The binder covers a patch of bacterial alkylmercury lyase made of two proline-containing stretches of loop and strand, with a short piece of helix at the edge. It is a 92-residue minibinder that meets this surface with its second and third helices and its N-terminal loop.

Target sequence: MNPDIAQLAHRLNDSLGGDNPGSTPWMLRPLLDLLAHGAPVTIDQLADATATTVEQVRHALTAMSDTEYDEHGRIIGSGLTLRPTPHRFDIDGRQLYTWCALDTLIFPGILGRTAHVTSPCHSTGQPVHLTIDTHGITNVEPTTAVVSIVIPDHPASIRTAFCHHVHFFATREAAEPWLAENPAATVVSVADAYQLGRPLTQSLLKGTSPSRCTQVGR

Starting binder sequence: NLPLPDFDYREKFESTEERLEMIREFEEEDGDELPQYIKHWMKNAKALIEDIAANPEKYAGKGGASSSANFRLTAIKRAYIQWKYEYRPLEQ

In silico complex, binder last:
């Protein structure tokens, strides 16, 4: 990993990683797996999938203010969403969506599935196409595509403070007007954004820093 | 908790007139209030649609230009719905 990307990954993990208060690493993969079926998720389904109680799931959800619900109180979105966004995320013949561009790079590995991603360049509307399998990115069109990244400071809403600023752009040049208006943001290649997402994903799933050097009992 | 709108997210539009009408409807209904990035997307989509119509030889034999135009319109529809039914009510 490029040293500059590694430093950015560290800062991002400090901001959003599994060591932060309110993190629920035990629920992330089960919730994404259920949403990937393309139907709303009940609290009972999530309790069963996590081997926990309905009360434990409800309590965890109170710390997740961005979670989307339908009119019957079922979960329809948490990063991966049934509610349409600009970020189309196609898996197993199902048309799903994500909250941000980085989600499209992270979720295929978590789900163990190939994803076909189509998302507009945030500045121009030009389509950006990606294919991500369990081993990484297999196609990026245009090859010049970049992803915007921000490092929020203790946000009340991760969706508003992070996801709403994390876009695809067809080229770095297309991102320049947006970067002028968003000076705290940076852009990285799609390949670098994929690498950036790996330690964050590990931290979110395990609730530990990706920089751990040793394991007890080995 | 906002209900999902009953909205057709088709990526296919059959004519230049159909494509331009969708843009016109969004501009007429909410033009001044639209987020700036949606306005940019609409401007660029309109420019592409008009260029395809005015320069058939430039795009001859290439379904890619029509697919790109349809993708842009579908992306605009998705963003417009998200803004109108999710974000704008929260701002009010």
């Amino acid at each position: 990993m490029n040293p500059d990307i590694a430093q950015l990954a560290h800062r991002l993990n400090d901001s959003l990683g599994g060591d932060n208060p309110g993190s629920t690493p035990w629920m992330l993969r089960p919730l994404l797996d259920l949403l990937a079926h393309g139907a709303p998720v009940t609290i009972d389904q999530l309790a069963d999938a996590t081997a926990t109680t309905v009360e434990q799931v409800r309590h965890a959800l109170t710390a997740m203010s961005d979670t989307e619900y339908d009119e019957h109180g079922r979960i329809i979105g948490s990063g991966l969403t049934l509610r349409p966004t600009p970020h189309r995320f196609d898996i197993d013949g199902r048309q799903l969506y994500t909250w941000c561009a980085l989600d499209t790079l992270i979720f295929p590995g978590i789900l163990g599935r190939t994803a076909h991603v189509t998302s507009p360049c945030h500045s121009t509307g030009q389509p950006v196409h990606l294919t991500i399998d369990t081993h990484g990115i297999t196609n990026v069109e245009p090859t010049t595509a970049v992803v915007s990244i921000v490092i929020p400071d203790h946000p009340a809403s991760i969706r508003t403070a992070f996801c709403h600023h994390v876009h695809f752009f067809a080229t770095r040049e297309a991102a320049e007007p947006w970067l002028a208006e968003n000076p705290a943001a940076t852009v990285v290649s799609v390949a670098d954004a994929y690498q950036l997402g790996r330690p964050l994903t590990q931290s979110l799933l395990k609730g530990t820093s990706p920089s751990r050097c040793t394991q007890v009992g080995r | 908790n906002l209900p999902l709108p009953d909205f057709d997210y088709r990526e296919k539009f059959e004519s230049t007139e159909e494509r331009l009408e969708m843009i016109r409807e969004f501009e007429e209904e909410d033009g001044d209030e639209l987020p700036q990035y949606i306005k940019h997307w609409m401007k660029n989509a309109k420019a592409l649609i008009e260029d395809i119509a005015a320069n058939p030889e430039k795009y001859a034999g290439k379904g890619g230009a029509s697919s790109s135009a349809n993708f842009r319109l579908t992306a605009i529809k998705r963003a417009y719905i998200q803004w109108k039914y999710e974000y704008r009510p929260l701002e009010q």

All structures and outcomes here are computed rather than measured, so real binding may differ. Each variant is made from, and compared with, the current lead, which at first is the starting binder. Substitutions are always in the binder, and target residues are marked as such.

## Variant 1

What happens with E25Q and Q82E?

Result: The variant comes out behind in the prediction and has no reliable pose. E25, in helix 1, makes no lasting target contact, while Q82, in helix 3, grazes target P84, T85, P86 and R159. A charge may be unwelcome beside those prolines, though E25Q could also contribute.

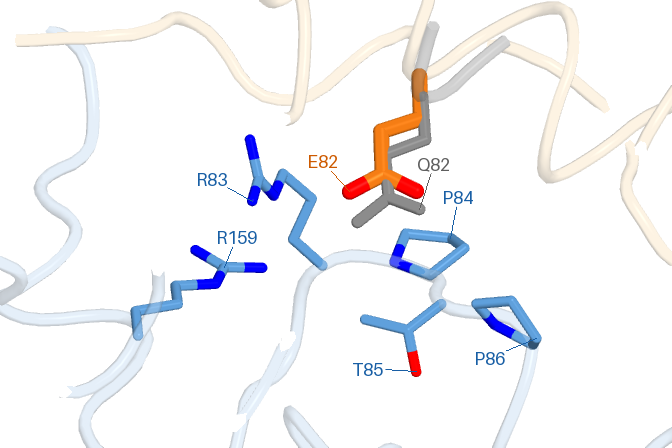
Q82E is shown near target P84, T85, P86 and R159, with the old side chain gray, the new one orange and target residues blue. Dashes in these pictures mark polar contacts in a single prediction; the discussion ignores those that don't recur across predictions.

## Variant 2

How do N44Q and F71S fare?

Result: Binding is predicted to be weaker, and the binder's placement becomes uncertain. In the current lead, N44 hydrogen-bonds to the backbone of target T124, and the F71 ring lies across target T118, S119, P120 and P127. Either lengthening the amide or removing the ring could be responsible.

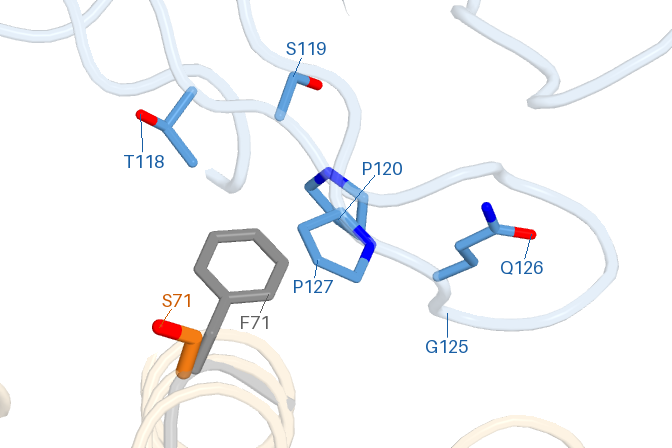
F71S is laid onto the earlier pose beside target T118, S119, P120 and P127.

## Variant 3

What about Y9E with F71H?

Result: This pair underperforms in silico, with no dependable pose. Y9, in the N-terminal loop, normally rests on target P84, and F71 covers target P120 and P127. Aromatic rings stack well on proline, so the more polar replacements may suit these surfaces less.

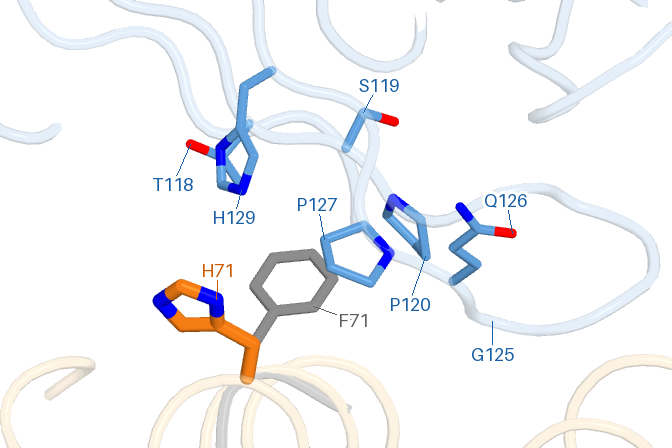
F71H is overlaid on the earlier pose near target T118, P120 and P127.

## Variant 4

What do H40N and S68E do together?

Result: The variant is predicted to bind far more tightly and becomes the current lead. S68, in helix 3, only brushes target P127, whereas the longer E68 packs against it. In helix 2, H40 skims target S123, and N40 skims both target S123 and T124. The added packing may help, but these modest changes do not fully explain so large a gain.

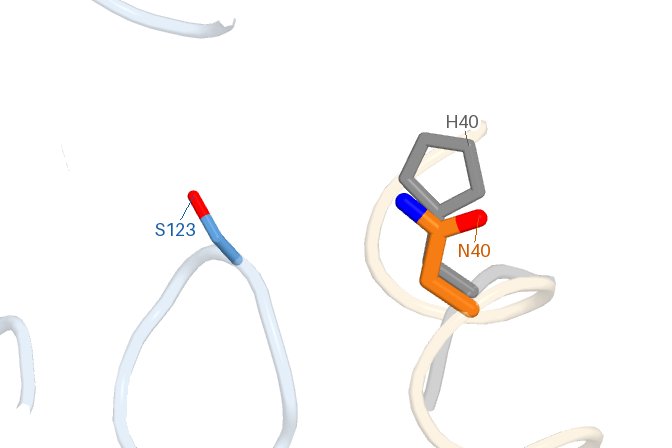
H40N appears beside target S123.

## Variant 5

How does the binder respond to P3Q and W41F?

Result: It comes out about level in the prediction, and the current lead stays. Q3 loses the faint contacts of P3. W41, in helix 2, nestles among target P86, P120, H122, T124 and G125 and hydrogen-bonds to the target backbone at C121 and H122. F41 lacks the ring NH and, in a different pose, meets target Y69, D70 and E71. The tie therefore does not show that phenylalanine can fill the original site.

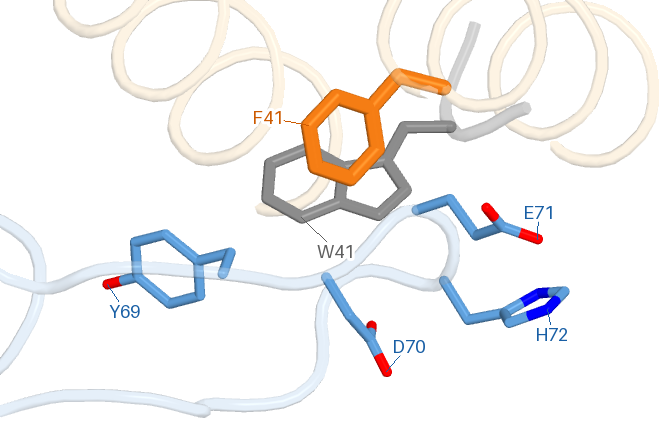
W41F is shown near target Y69, D70 and E71, with the old binder laid onto the new pose.

## Variant 6

What follows from F71V and R72G?

Result: The modelled interaction gets much weaker. Of the ring's partners, V71 keeps only target P127. R72, in helix 3, hydrogen-bonds to the backbone of target T124 and G125, which glycine has no side chain to reach. Q82 settles onto target T85, apparently without making up for these losses.

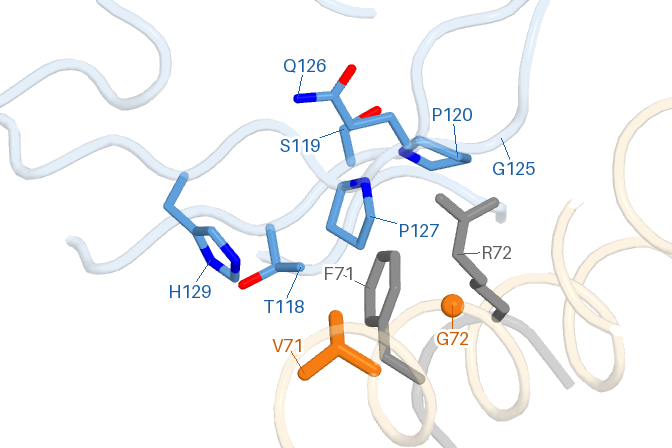
F71V and R72G are drawn with target P120, G125, Q126 and P127.

## Variant 7

Where do I23L and W41R leave the design?

Result: It is far inferior by the score and cannot be placed with confidence. I23, in helix 1, has no regular target partner, so suspicion falls on W41R. Arginine can donate hydrogen bonds, but probably cannot replace a broad ring against target P86, P120 and H122.

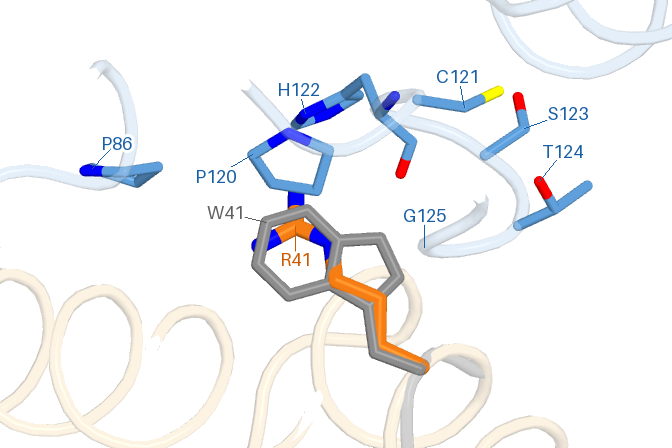
W41R is laid onto the earlier pose among target P86, P120, C121 and H122.

## Variant 8

What is the effect of R78K and E86K?

Result: The variant falls far behind in the prediction and finds no clear pose. In the current lead, R78 lies against target P84, T85, R88 and Y97, while E86 forms a salt bridge with target R159. Reversing the charge beside that arginine is a plausible cause, although the two substitutions are not separated.

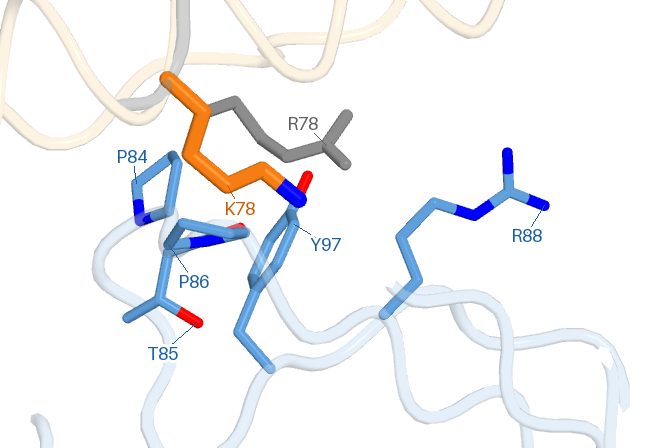
R78K is overlaid on the earlier pose near target P84, T85, R88 and Y97.

## Variant 9

How does W41T with R72Y compare?

Result: Predicted binding is much weaker, and the pose is unresolved. Threonine is probably too small to cover the W41 site, and tyrosine is unlikely to reproduce the bonds from R72 to target T124 and G125. Two holds on the same target loop change at once.

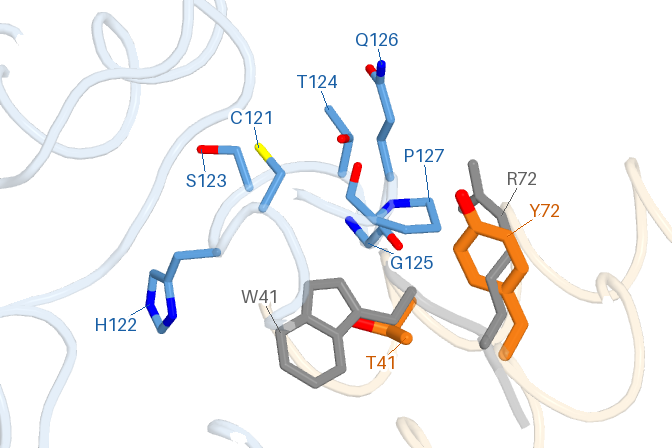
W41T and R72Y are laid onto the earlier pose along target C121 to P127.

## Variant 10

What comes of E68M and R72N?

Result: The pair underperforms badly in silico. M68 gives up the packing on target P127, and N72 merely grazes target G125 and P127. Asparagine can donate hydrogen bonds but seems too short to keep arginine's links to the backbone. Elsewhere, Q82 gains contact with target T85.

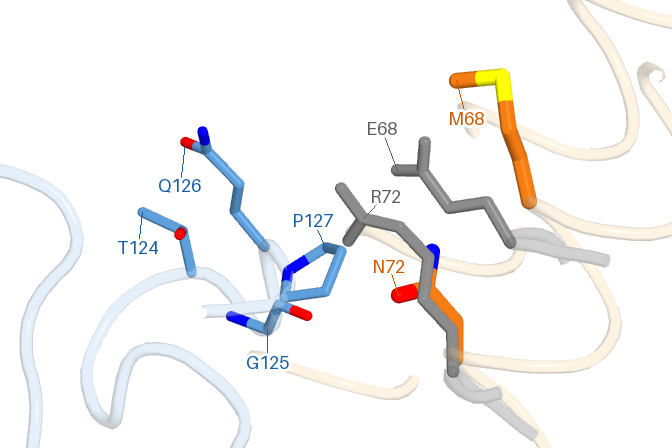
R72N and E68M appear beside target T124, G125, Q126 and P127.

## Variant 11

What happens with Y9L and R72E?

Result: The modelled interaction weakens greatly, leaving no trustworthy pose. Y9L removes the ring that rests on target P84. Glutamate at position 72 cannot donate the bonds arginine makes to target T124 and G125, and may be repelled by their backbone oxygens.

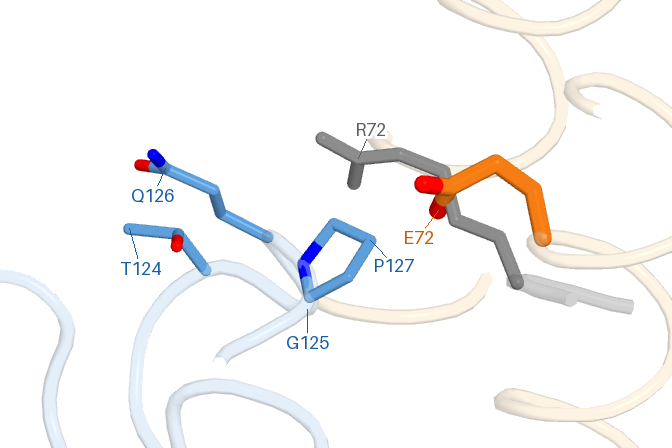
R72E is overlaid on the earlier pose near target T124 to P127.

## Variant 12

How do L2V and Q82L fare?

Result: The variant comes out ahead in the prediction and becomes the current lead. Position 2 has no stable target contact either way. Where Q82 only skims the surface, L82 sits against target T85, suggesting that a nonpolar side chain suits this threonine between prolines. Binder N1 also gains contact with target Y69, and R78 a hydrogen bond to target Y97.

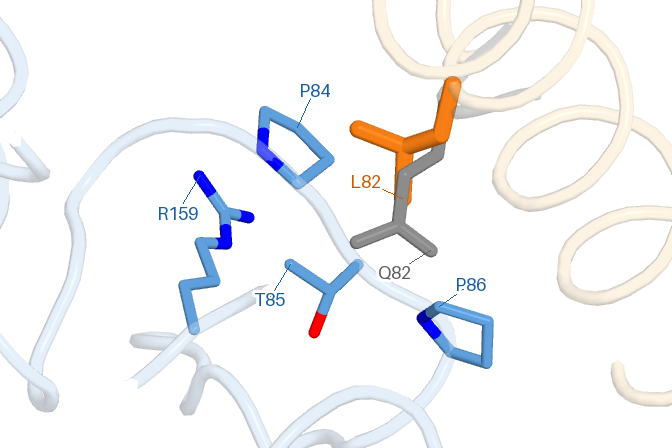
Q82L is shown with target P84, T85, P86 and R159.

## Variant 13

What do P3R and Y87N do together?

Result: The variant is predicted to bind more weakly. P3 rests on target E71 and Y87 on target H164, and neither replacement keeps a steady partner. The pose shifts, parting N1 from target Y69 and both R78 and L82 from target T85, while R72 picks up target Q126. One or both original residues may steady the edge of the interface.

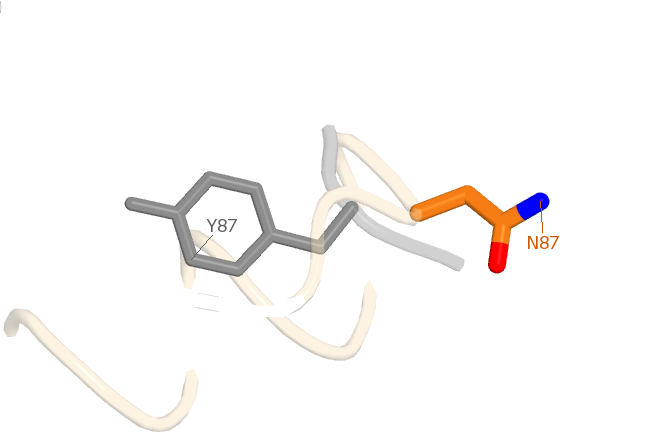
Y87N is shown with the old binder laid onto the new pose and no target residue near enough to draw.

## Variant 14

What about A75G with L82V?

Result: This design is inferior by the score. V82 still reaches target T85, but G75 loses alanine's contact with target P120 and only brushes target P86. The missing methyl group, or the lower helix propensity of both new residues, may outweigh a new salt bridge from E11 to target R88.

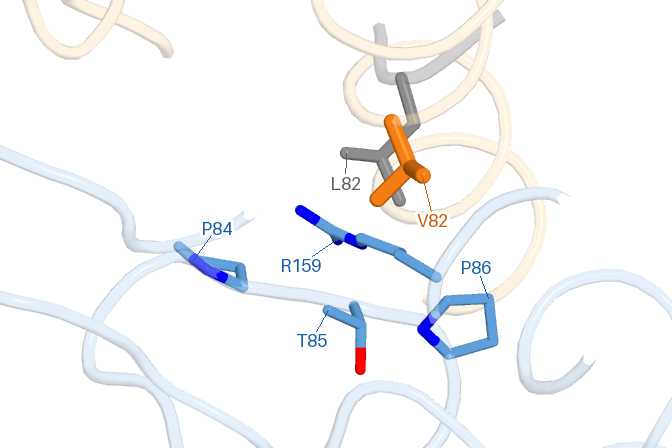
L82V is drawn beside target P84, T85, P86 and R159.

## Variant 15

What follows from L4W and R72S?

Result: The variant comes out far behind in the prediction. W4 lies against target R83 just as leucine does, but S72 loses the backbone bonds and scarcely reaches target G125. Three other binder residues lose partners: E11 with target Q95, E68 with target P127, and F71 with target S119. Losing R72 is the likelier cause, in line with its other replacements.

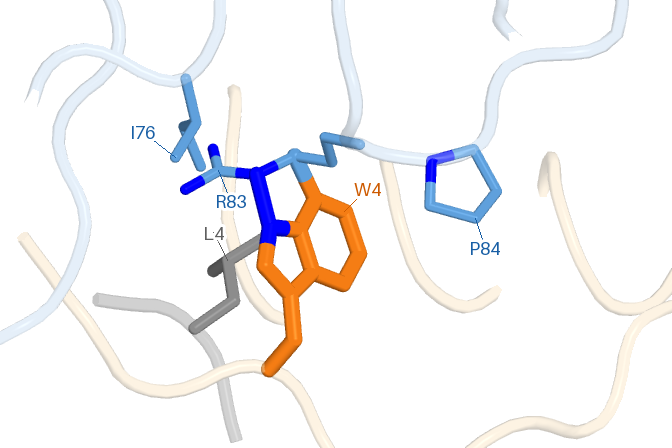
L4W appears near target I76, R83 and P84, with the old binder laid onto the new pose.

## Variant 16

What is the effect of F26I and R78A?

Result: The variant outperforms the current lead in silico and replaces it. Position 26, in helix 1, stays off the interface. A78 keeps contact with target P84 and T85 but gives up target P86 and Y97. Meanwhile, A75 gains target P86, and Y87 packs against and hydrogen-bonds to target R159. Removing a bulky positive side chain near target R88 may ease the fit, though F26I could contribute through the fold.

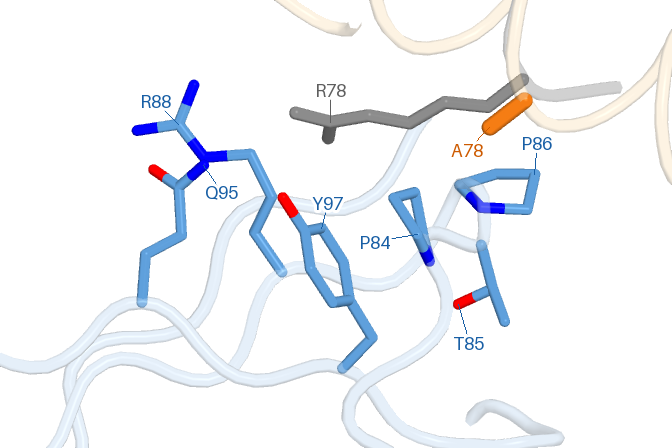
R78A is shown with target P84, T85, P86, R88 and Y97.

## Variant 17

How does F71S with E86F compare?

Result: The modelled interaction is about unchanged, and the current lead stays. S71 retains only traces of the ring's broad contact. F86 trades a salt bridge with target R83 for packing on target R159 and T160, while Y87 loses target R159. R72 gains target P127, and A78 target P86. The new packing may offset the losses.

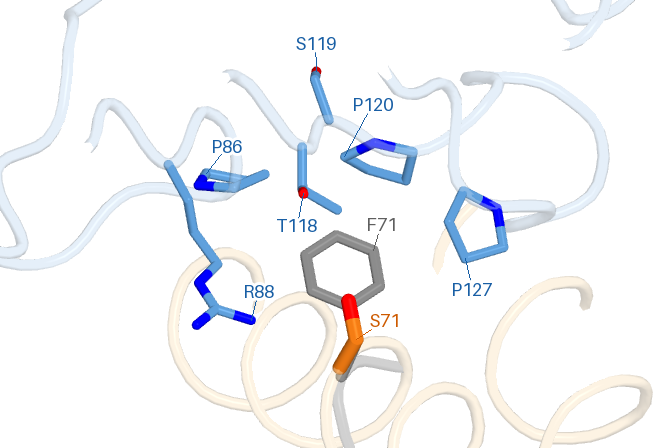
F71S is drawn near target R88, T118, S119, P120 and P127.

## The overall best design

Variant 16 is the best overall and is predicted to bind far more tightly than the start, with a confidently modelled interface. It carries L2V, F26I, H40N, S68E, R78A and Q82L.

Final binder sequence: NVPLPDFDYREKFESTEERLEMIREIEEEDGDELPQYIKNWMKNAKALIEDIAANPEKYAGKGGASSEANFRLTAIKAAYILWKYEYRPLEQ

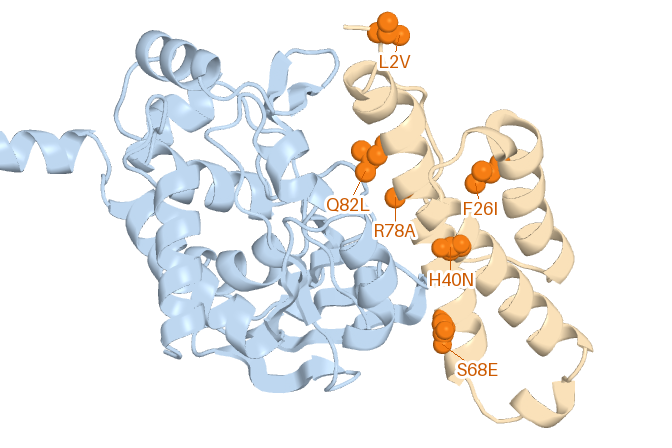
The whole final complex has the target in pale blue, the binder in pale orange and the side chains that differ from the start as orange spheres.

## What does this target want from a binder?

The predictions favor side chains that hydrogen-bond to the backbone of the target's C121 to G125 stretch: tryptophan at binder position 41, asparagine at 44 and arginine at 72. Every variant lacking R72 falls far behind. They also favor covering the target's prolines, with Y9 on target P84, F71 on target P120 and P127, and the long E68 side chain on target P127.

Along helix 3, the preferred residues are small alanines at 75 and 78 and a nonpolar leucine at 82. At the rim, binder E11 and E86 pair with target R88 and R83, and Y87 meets target R159 and H164.

Because substitutions come in pairs, each individual preference is an inference. The predictions argue against replacing R72, putting a nonaromatic residue at 41, or introducing glycine at 75, a negative charge at 82 or a positive one at 86. They also disfavor removing the rings at 9, 71 or 87 without supplying new packing elsewhere.